# Reading a minibinder's interface with a HicA-like toxin

The surface of the HicA-like toxin covered by this minibinder was largely helical, with aromatic and small nonpolar side chains set among polar ones and an arginine-rich loop alongside. The 75-residue binder lay across it with helices 1, 3 and 4.

Target sequence: MSTLVYTSERREPKPRPRNAREAMNRIAETKGWEVTLGIKECGHHWSIYRREEWSIRVDWTFGQHVRYATLRSTTDRRKDQECPTLADRQRSHNARFAWVADLLYRLGVSND

Starting binder sequence: SEELSSEELIRMAVSAMDEIEEALKNGNRRRARRLFRRAIRKAEKHKGAKEFFGDGIADYLMILIDEEEEEEEEQ

Here is the predicted structure of the unmutated complex.
């Protein structure tokens, strides 16, 4: 399987994000997460955000919305979580987006 | 200002995203922009929400609104 993998190494001024995936990556970078990006052979994007004991994986739809996401702890698997799944599929991608963004914010670098 | 819990922050963000997308689905860009400004003003009243919205949610919402505007102008 050919996978493009990218790790953020230097913070240069970046263009405005073009979709939800790029917006999430900016949130992760701003909050101090190591960002690894890739594309599955089938064409679906994925992101992995890592900081301290935490790892967040996001699988994106072809439309660049969150399809599925997980939080994993390297020290305590009882802290692992999955993004919410809603019966109403319309707009459920916003709930998944907000869930991931909140984790990046809360478990990321404090601005205080 | 009062700091919101994670659940409250998520509800605020989802509500704003859902309302704006619904307005855009109905072709009402003026309402979508009004809802965007309302969401930003509401977020500014809460320390955690202001930072949460400003770190990327606002950029995302503007992408949605701008995309609909471009499609309408190409008629």
């Amino acid at each position: 399987m050919s996978t493009l993998v990218y790790t953020s190494e230097r913070r240069e001024p970046k263009p405005r994000p073009r979709n939800a995936r790029e917006a999430m990556n900016r949130i992760a970078e701003t909050k101090g997460w190591e960002v690894t990006l890739g594309i599955k052979e089938c064409g679906h994007h994925w992101s992995i955000y890592r900081r301290e004991e935490w790892s967040i994986r996001v699988d994106w739809t072809f439309g660049q919305h969150v399809r599925y996401a997980t939080l994993r702890s390297t020290t305590d698997r009882r802290k692992d979580q999955e993004c919410p799944t809603l019966a109403d599929r319309q707009r459920s991608h916003n709930a998944r987006f907000a869930w991931v963004a909140d984790l990046l914010y809360r478990l990321g670098v404090s601005n205080d | 200002s009062e700091e919101l819990s994670s659940e409250e922050l998520i509800r605020m963000a989802v509500s704003a995203m859902d309302e704006i997308e619904e307005a855009l689905k109905n072709g009402n860009r003026r309402r979508a922009r009004r809802l965007f400004r309302r969401a930003i003003r509401k977020a500014e009243k809460h320390k955690g929400a202001k930072e949460f919205f400003g770190d990327g949610i606002a950029d995302y919402l503007m992408i949605l609104i701008d995309e609909e505007e471009e499609e309408e102008e190409e008629q």

All structures and binding outcomes here were computed, and none was checked by experiment. Each candidate was built on, and compared with, the best design so far, called the parent sequence.

## Helix 1 against the target's helical face

The first candidate combined Ile10→Val and Asp18→Asn. The binder's Ile10 had rested on the target's Ala98, Trp99 and Asp102, while Asp18 lay against its Arg91 and hydrogen-bonded to its Asn94. With these substitutions, contact with the target was predicted to strengthen, and both were carried forward. Val10 touched only Asp102, and Asn18 kept the aspartate's partners. The binder also shifted: its Met17 reached the target's Ala98 and its Asp59 met Pro17, while its Glu21 lost a hydrogen bond to His93. This reseating may have helped, but neither substitution could be credited alone.

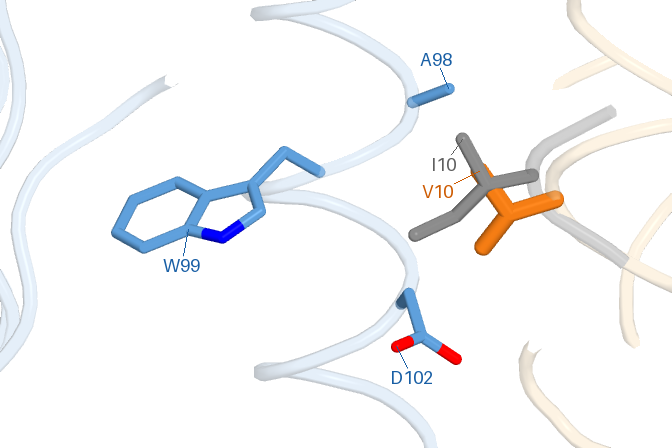
Ile10→Val beside the target's Ala98, Trp99 and Asp102, with the old side chain gray, the new one orange and target residues blue. Only one of the repeated predictions is pictured each time, with dashes for its possible hydrogen bonds; the text goes by what most predictions agree on, which may be fewer bonds.

Asn18→Gln lengthened the amide that had just settled against the target's Arg91 and Asn94. The variant was thought to be much less able to bind, and was dropped. Gln18 only grazed Arg91 and no longer bonded to Asn94. In this setting, the extra carbon probably carried the amide out of hydrogen-bonding position.

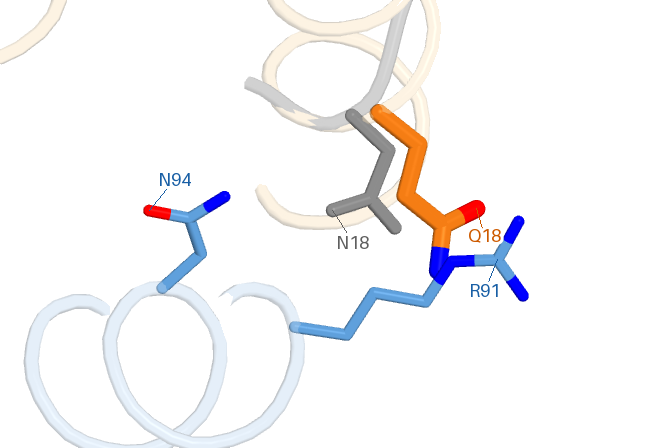
Asn18→Gln near the target's Arg91 and Asn94.

## Along helix 4

Tyr60→Phe removed the hydroxyl from a binder ring that lay on the target's Ala20 and Phe97 and hydrogen-bonded to its Asn94. Once it was in the sequence, predicted affinity was far lower, so tyrosine stayed. No reliable bound arrangement emerged. Since phenylalanine keeps the ring, the hydroxyl's bond to Asn94 was the likely missing piece.

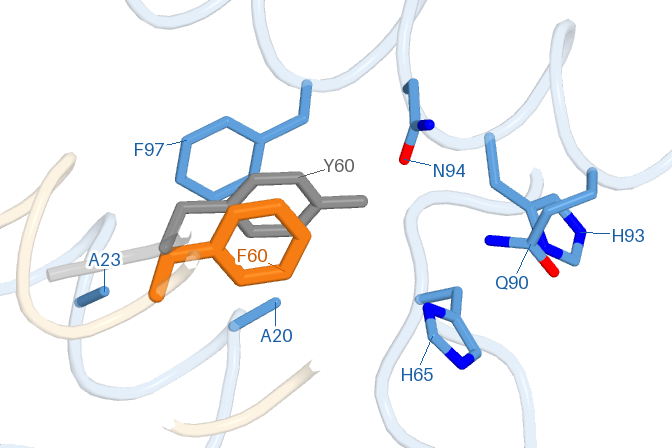
Tyr60→Phe among target residues including Ala20, His93, Asn94 and Phe97.

Glu67→Gln neutralized a binder residue with no lasting target contact. Applied to the parent sequence, it favored binding in the model and was kept. Gln67 merely brushed the target's Arg18, too little to explain the gain.

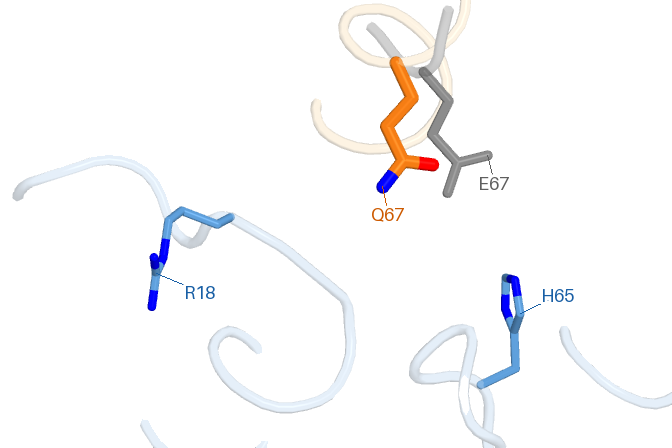
Glu67→Gln near the target's Arg18 and His65.

## The two ends of helix 1

Ser6→Pro replaced a binder serine that hydrogen-bonded to the target's Asp102 and Arg106 and also leaned on that arginine. With it, the binder was expected to bind far less tightly, and it was set aside. Pro6 lay against Tyr105 and Arg106 without hydrogen bonds, the binder moved, and its Glu51 lost a bond to the target's Asn111. Either the lost polar contacts or the movement may have been costly in this parent sequence.

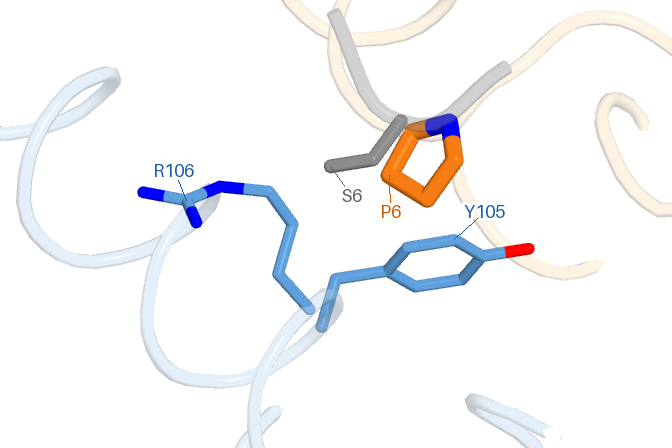
Ser6→Pro by the target's Tyr105 and Arg106, with the old binder laid onto the new pose.

Ser6→Ala took only the hydroxyl from that same partner of the target's Asp102 and Arg106. Carrying it, the binder formed a modelled interaction much weaker than that of the parent sequence, so serine remained. Ala6 still touched Arg106 but made no hydrogen bonds, suggesting that the hydroxyl mattered, at least in this background.

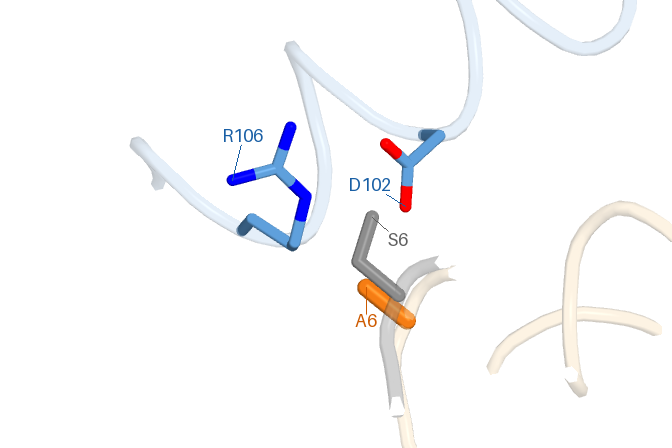
Ser6→Ala beside the target's Asp102 and Arg106.

Farther along the helix, Glu22→Asp shortened an acidic side chain that had no regular partner on the target. Contact was predicted to strengthen, and this candidate became the parent sequence. Asp22 formed a salt bridge with the target's Arg91. The charge was the same, so the shorter, less flexible side chain probably placed it better.

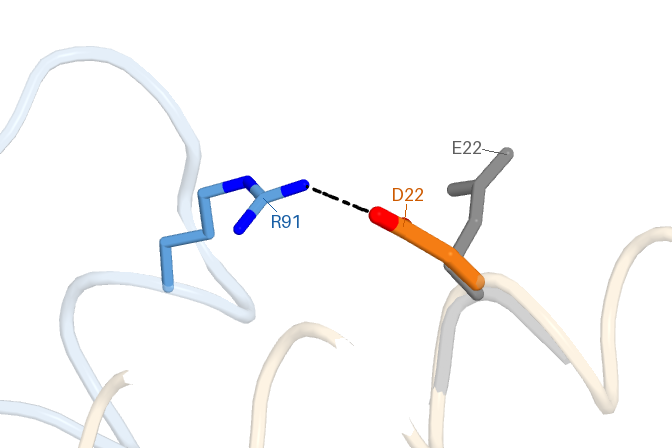
Glu22→Asp beside the target's Arg91.

Met17→Ser and Leu24→Ala came together. The binder's Met17 had been resting on the target's Asn94, whereas Leu24 had no steady contact. The variant was thought to be better able to bind, and both substitutions were retained. Ser17 still met Asn94, and Ala24 stayed clear of the target. The binder's Val14 gained contact with the target's Ala95, and its Glu21 left Gln90 to bond with His93. Less bulk may have let helix 1 settle better, though the separate contributions were unknown.

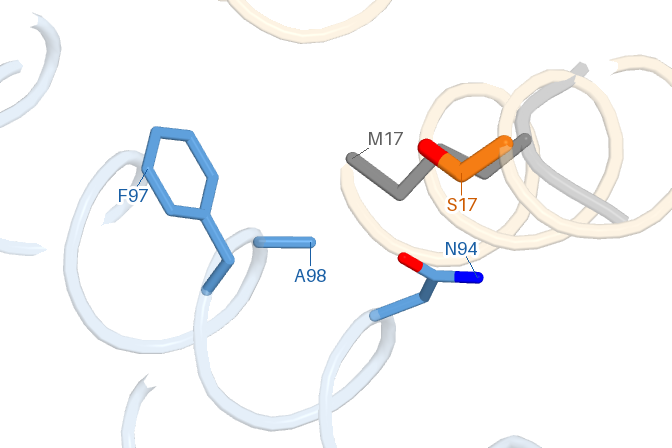
Met17→Ser near the target's Asn94, Phe97 and Ala98.

## Around the target's Asn94 and Phe97

Ile57→Asp was paired with Gln75→Ile. The binder's Ile57, in helix 4, had sat against the target's Phe97, while the terminal Gln75 made no lasting contact. Once both were present, computed affinity was far lower, and neither was kept. The complex could not be modelled with confidence. Pressing a carboxylate against an aromatic ring, away from water, was the likelier cause, although the substitutions were not separated.

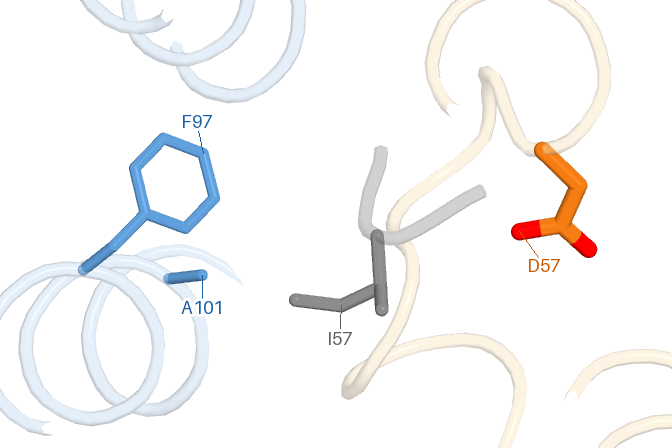
Ile57→Asp near the target's Phe97 and Ala101, with the variant laid onto the earlier design's pose.

Val14→Ala trimmed the helix 1 residue facing the target's Ala95. Applied to the parent sequence, it was roughly binding-neutral in the prediction, and valine stayed. Ala14 still reached Ala95, and the binder's Val10 gained contact with the target's Trp99. A methyl group apparently sufficed here.

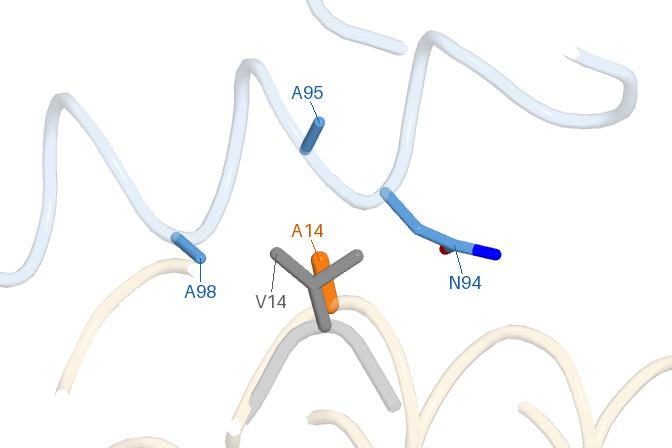
Val14→Ala beside the target's Asn94, Ala95 and Ala98.

Leu64→Glu put a charge on a helix 4 residue that had only skimmed the target's Asn94. The binder was expected to bind far less tightly, and the candidate was discarded. Glu64 lightly touched the target's His93 and Asn94. Those contacts did not explain the loss, but a partly buried charge without a firm partner, or poorer packing within the binder, might.

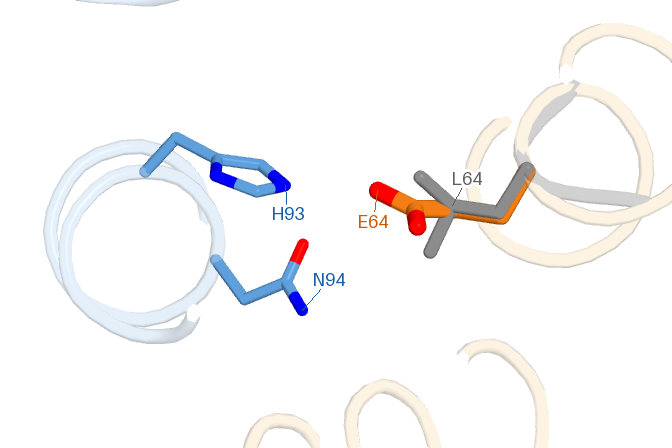
Leu64→Glu near the target's His93 and Asn94.

## The flanks, from the target's Tyr105 to its arginine-rich loop

Ser6→Pro returned alongside Glu51→Tyr. The binder's Ser6 still bonded to the target's Asp102 and Arg106, and Glu51, in helix 3, lay against and hydrogen-bonded to its Tyr105. Carrying both, the binder formed a predicted interaction that about matched that of the parent sequence, which was retained. Pro6 touched Arg106 and Tyr51 touched Tyr105, neither with hydrogen bonds. Serine was therefore not always needed: either Tyr51 or the substitutions adopted since the earlier proline candidate may have cushioned its loss.

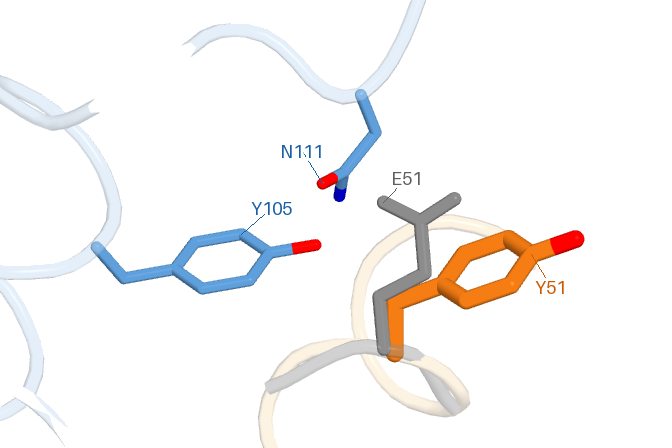
Glu51→Tyr near the target's Tyr105 and Asn111, in the candidate also carrying Ser6→Pro.

Glu51→Tyr was then applied alone, again replacing the hydrogen-bonding partner of the target's Tyr105. Contact was predicted to persist about unchanged, and glutamate stayed. Tyr51 lay against Tyr105, so ring packing may have made up for the lost bond, without any net gain.

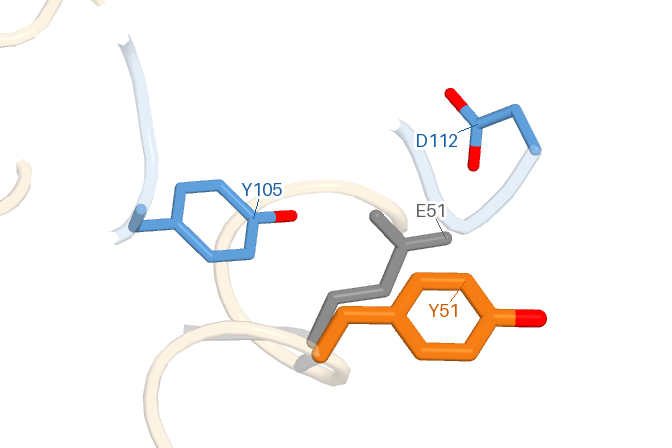
Glu51→Tyr near the target's Tyr105 and Asp112.

On the other flank, Asp66→Met replaced the helix 4 residue that formed a salt bridge with the target's Arg16. The variant was thought to be about as able to bind, and was not adopted. Met66 found no steady partner. The bridge probably contributed little, as is common where water competes for both charges.

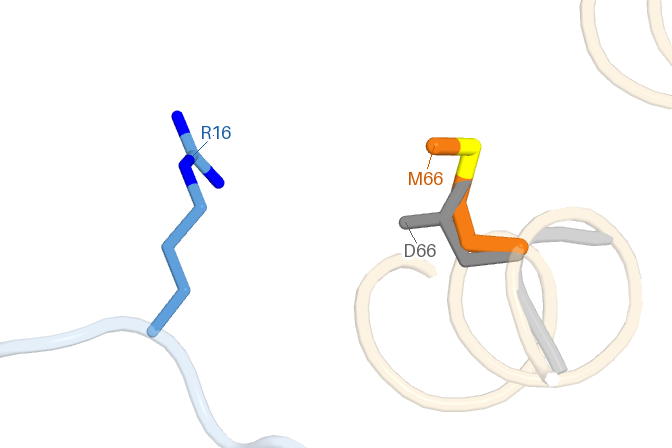
Asp66→Met near the target's Arg16.

Val14→Ala was combined with Met62→Gln. The binder's Val14 rested on the target's Ala95, and Met62 just brushed its Arg16. Once both were in the sequence, predicted affinity was essentially unchanged, as was the parent sequence. Ala14 and Gln62 kept those contacts, and Val10 again reached the target's Trp99. Position 62 seemed too peripheral for its polarity to matter much.

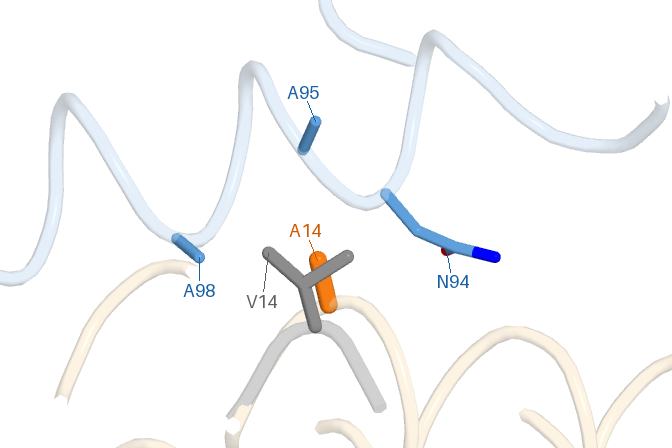
Val14→Ala beside the target's Asn94, Ala95 and Ala98, in the candidate also carrying Met62→Gln.

Asn18→Gln was next paired with Ile63→Met. The binder's Asn18 engaged the target's Arg91 and Asn94, while Ile63 covered its Pro17, Arg18 and Asn19. Applied together, they were about binding-neutral in the model and were not kept. This time Gln18 held on to Arg91 and the hydrogen bond to Asn94, while Met63 lay on Asn19 and Ala20. The binder's Glu21 also gained a salt bridge to the target's Arg91, and its Asp55 touched Lys31. Both glutamine candidates thus fitted the idea that keeping the Asn94 bond mattered more than which amide made it.

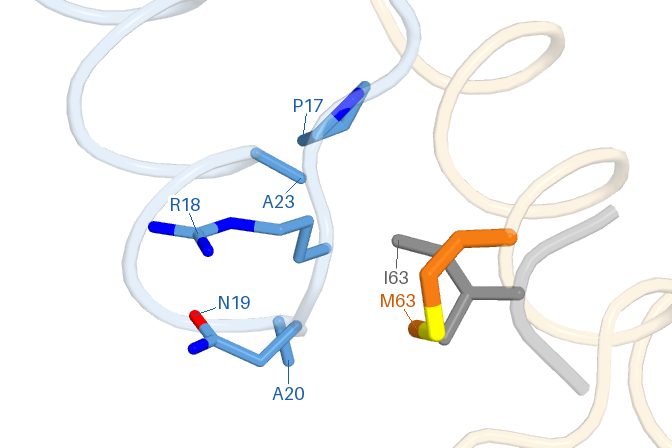
Ile63→Met along the target's Pro17, Arg18, Asn19, Ala20 and Ala23.

Phe52→Trp enlarged the helix 3 ring that nestled against the target's Ala101, Asp102 and Tyr105. With it, the binder was expected to bind less tightly, so phenylalanine stayed. Trp52 kept Asp102 and Tyr105 but lost Ala101, suggesting a poorer fit. Elsewhere, the target's Arg91 gained a salt bridge to the binder's Glu21 but also came close to the like charge of its Lys25.

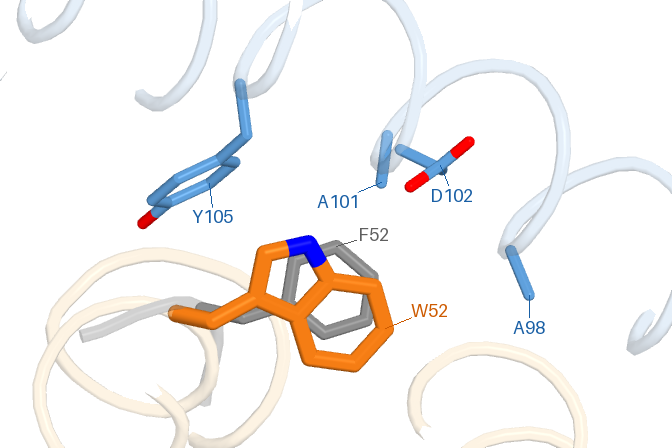
Phe52→Trp beside the target's Ala98, Ala101, Asp102 and Tyr105.

Val10→Ile came with Phe52→Val. The binder's Val10 by now touched the target's Ala98 and Asp102, and Phe52 spanned its Ala101, Asp102 and Tyr105. Carrying both, the binder formed a weaker predicted interaction than the parent sequence did, and the pair was dropped. Ile10 touched only Asp102, and Val52 only Tyr105. Both replacements of Phe52 had lost Ala101, hinting that phenylalanine was the best size, though Ile10 may have shared the cost here.

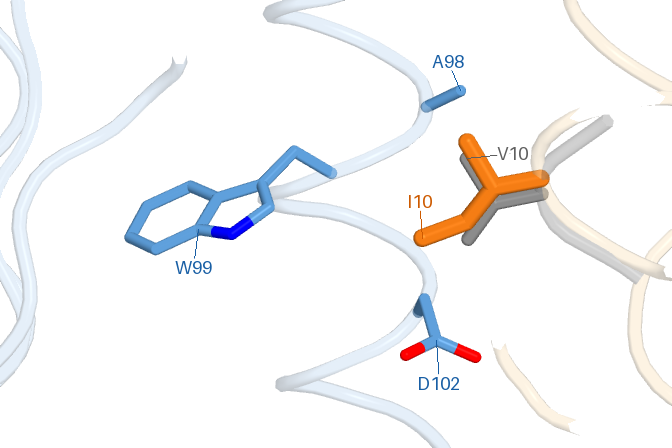
Val10→Ile near the target's Ala98, Trp99 and Asp102.

Asp59→Pro was joined by Met62→Gln. In helix 4, Asp59 had rested on the target's Pro17, and Met62 had grazed its Arg16. Contact was predicted to persist largely unchanged, and the parent sequence stood. Pro59 only skimmed Pro17, Gln62 still grazed Arg16, and the binder's Glu51 gained a hydrogen bond to the target's Asn111. This edge again appeared tolerant.

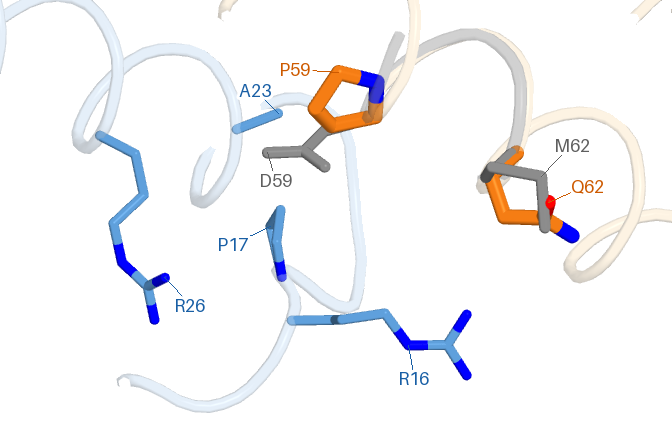
Asp59→Pro and Met62→Gln near the target's Arg16, Pro17, Ala23 and Arg26.

## The whole interface

The best design overall carried Ile10→Val, Met17→Ser, Asp18→Asn, Glu22→Asp, Leu24→Ala and Glu67→Gln. It was predicted to bind far better than the starting design, with a confidently modelled interface.

Final binder sequence: SEELSSEELVRMAVSASNEIEDAAKNGNRRRARRLFRRAIRKAEKHKGAKEFFGDGIADYLMILIDQEEEEEEEQ

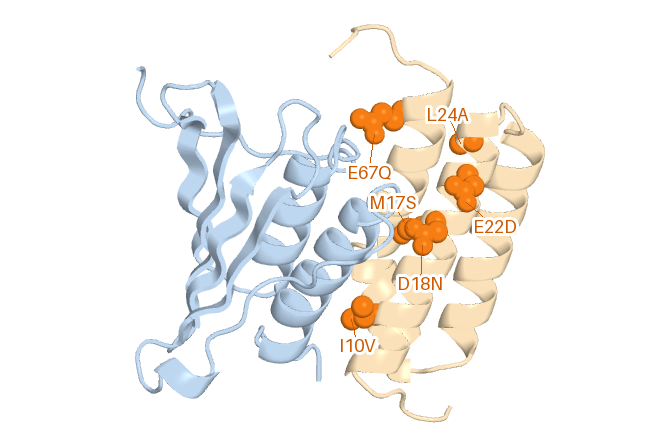
The whole final complex, with the target pale blue, the binder pale orange and side chains that differ from the start as orange spheres.

The predictions favored a binder with nonpolar cover over the target's Phe97 and Ala101 and well-placed polar groups around its Asn94 and Arg91. On the binder, that meant Tyr60 with its hydroxyl, a hydrophobic residue at 57, phenylalanine at 52 and leucine at 64. Along helix 1, they favored an amide at 18 able to bond with the target's Asn94, a short acid at 22 for its Arg91 and, with some dependence on context, serine at 6 for its Asp102 and Arg106. Smaller side chains at 10, 17 and 24 accompanied gains, though only in paired substitutions, and glutamine was preferred to glutamate at 67.

Binder positions 14, 51, 59, 62 and 66 tolerated the replacements tried. What the predictions argued against was removing the hydroxyl of Tyr60, resizing Phe52, or placing an acid at 64 or, probably, at 57.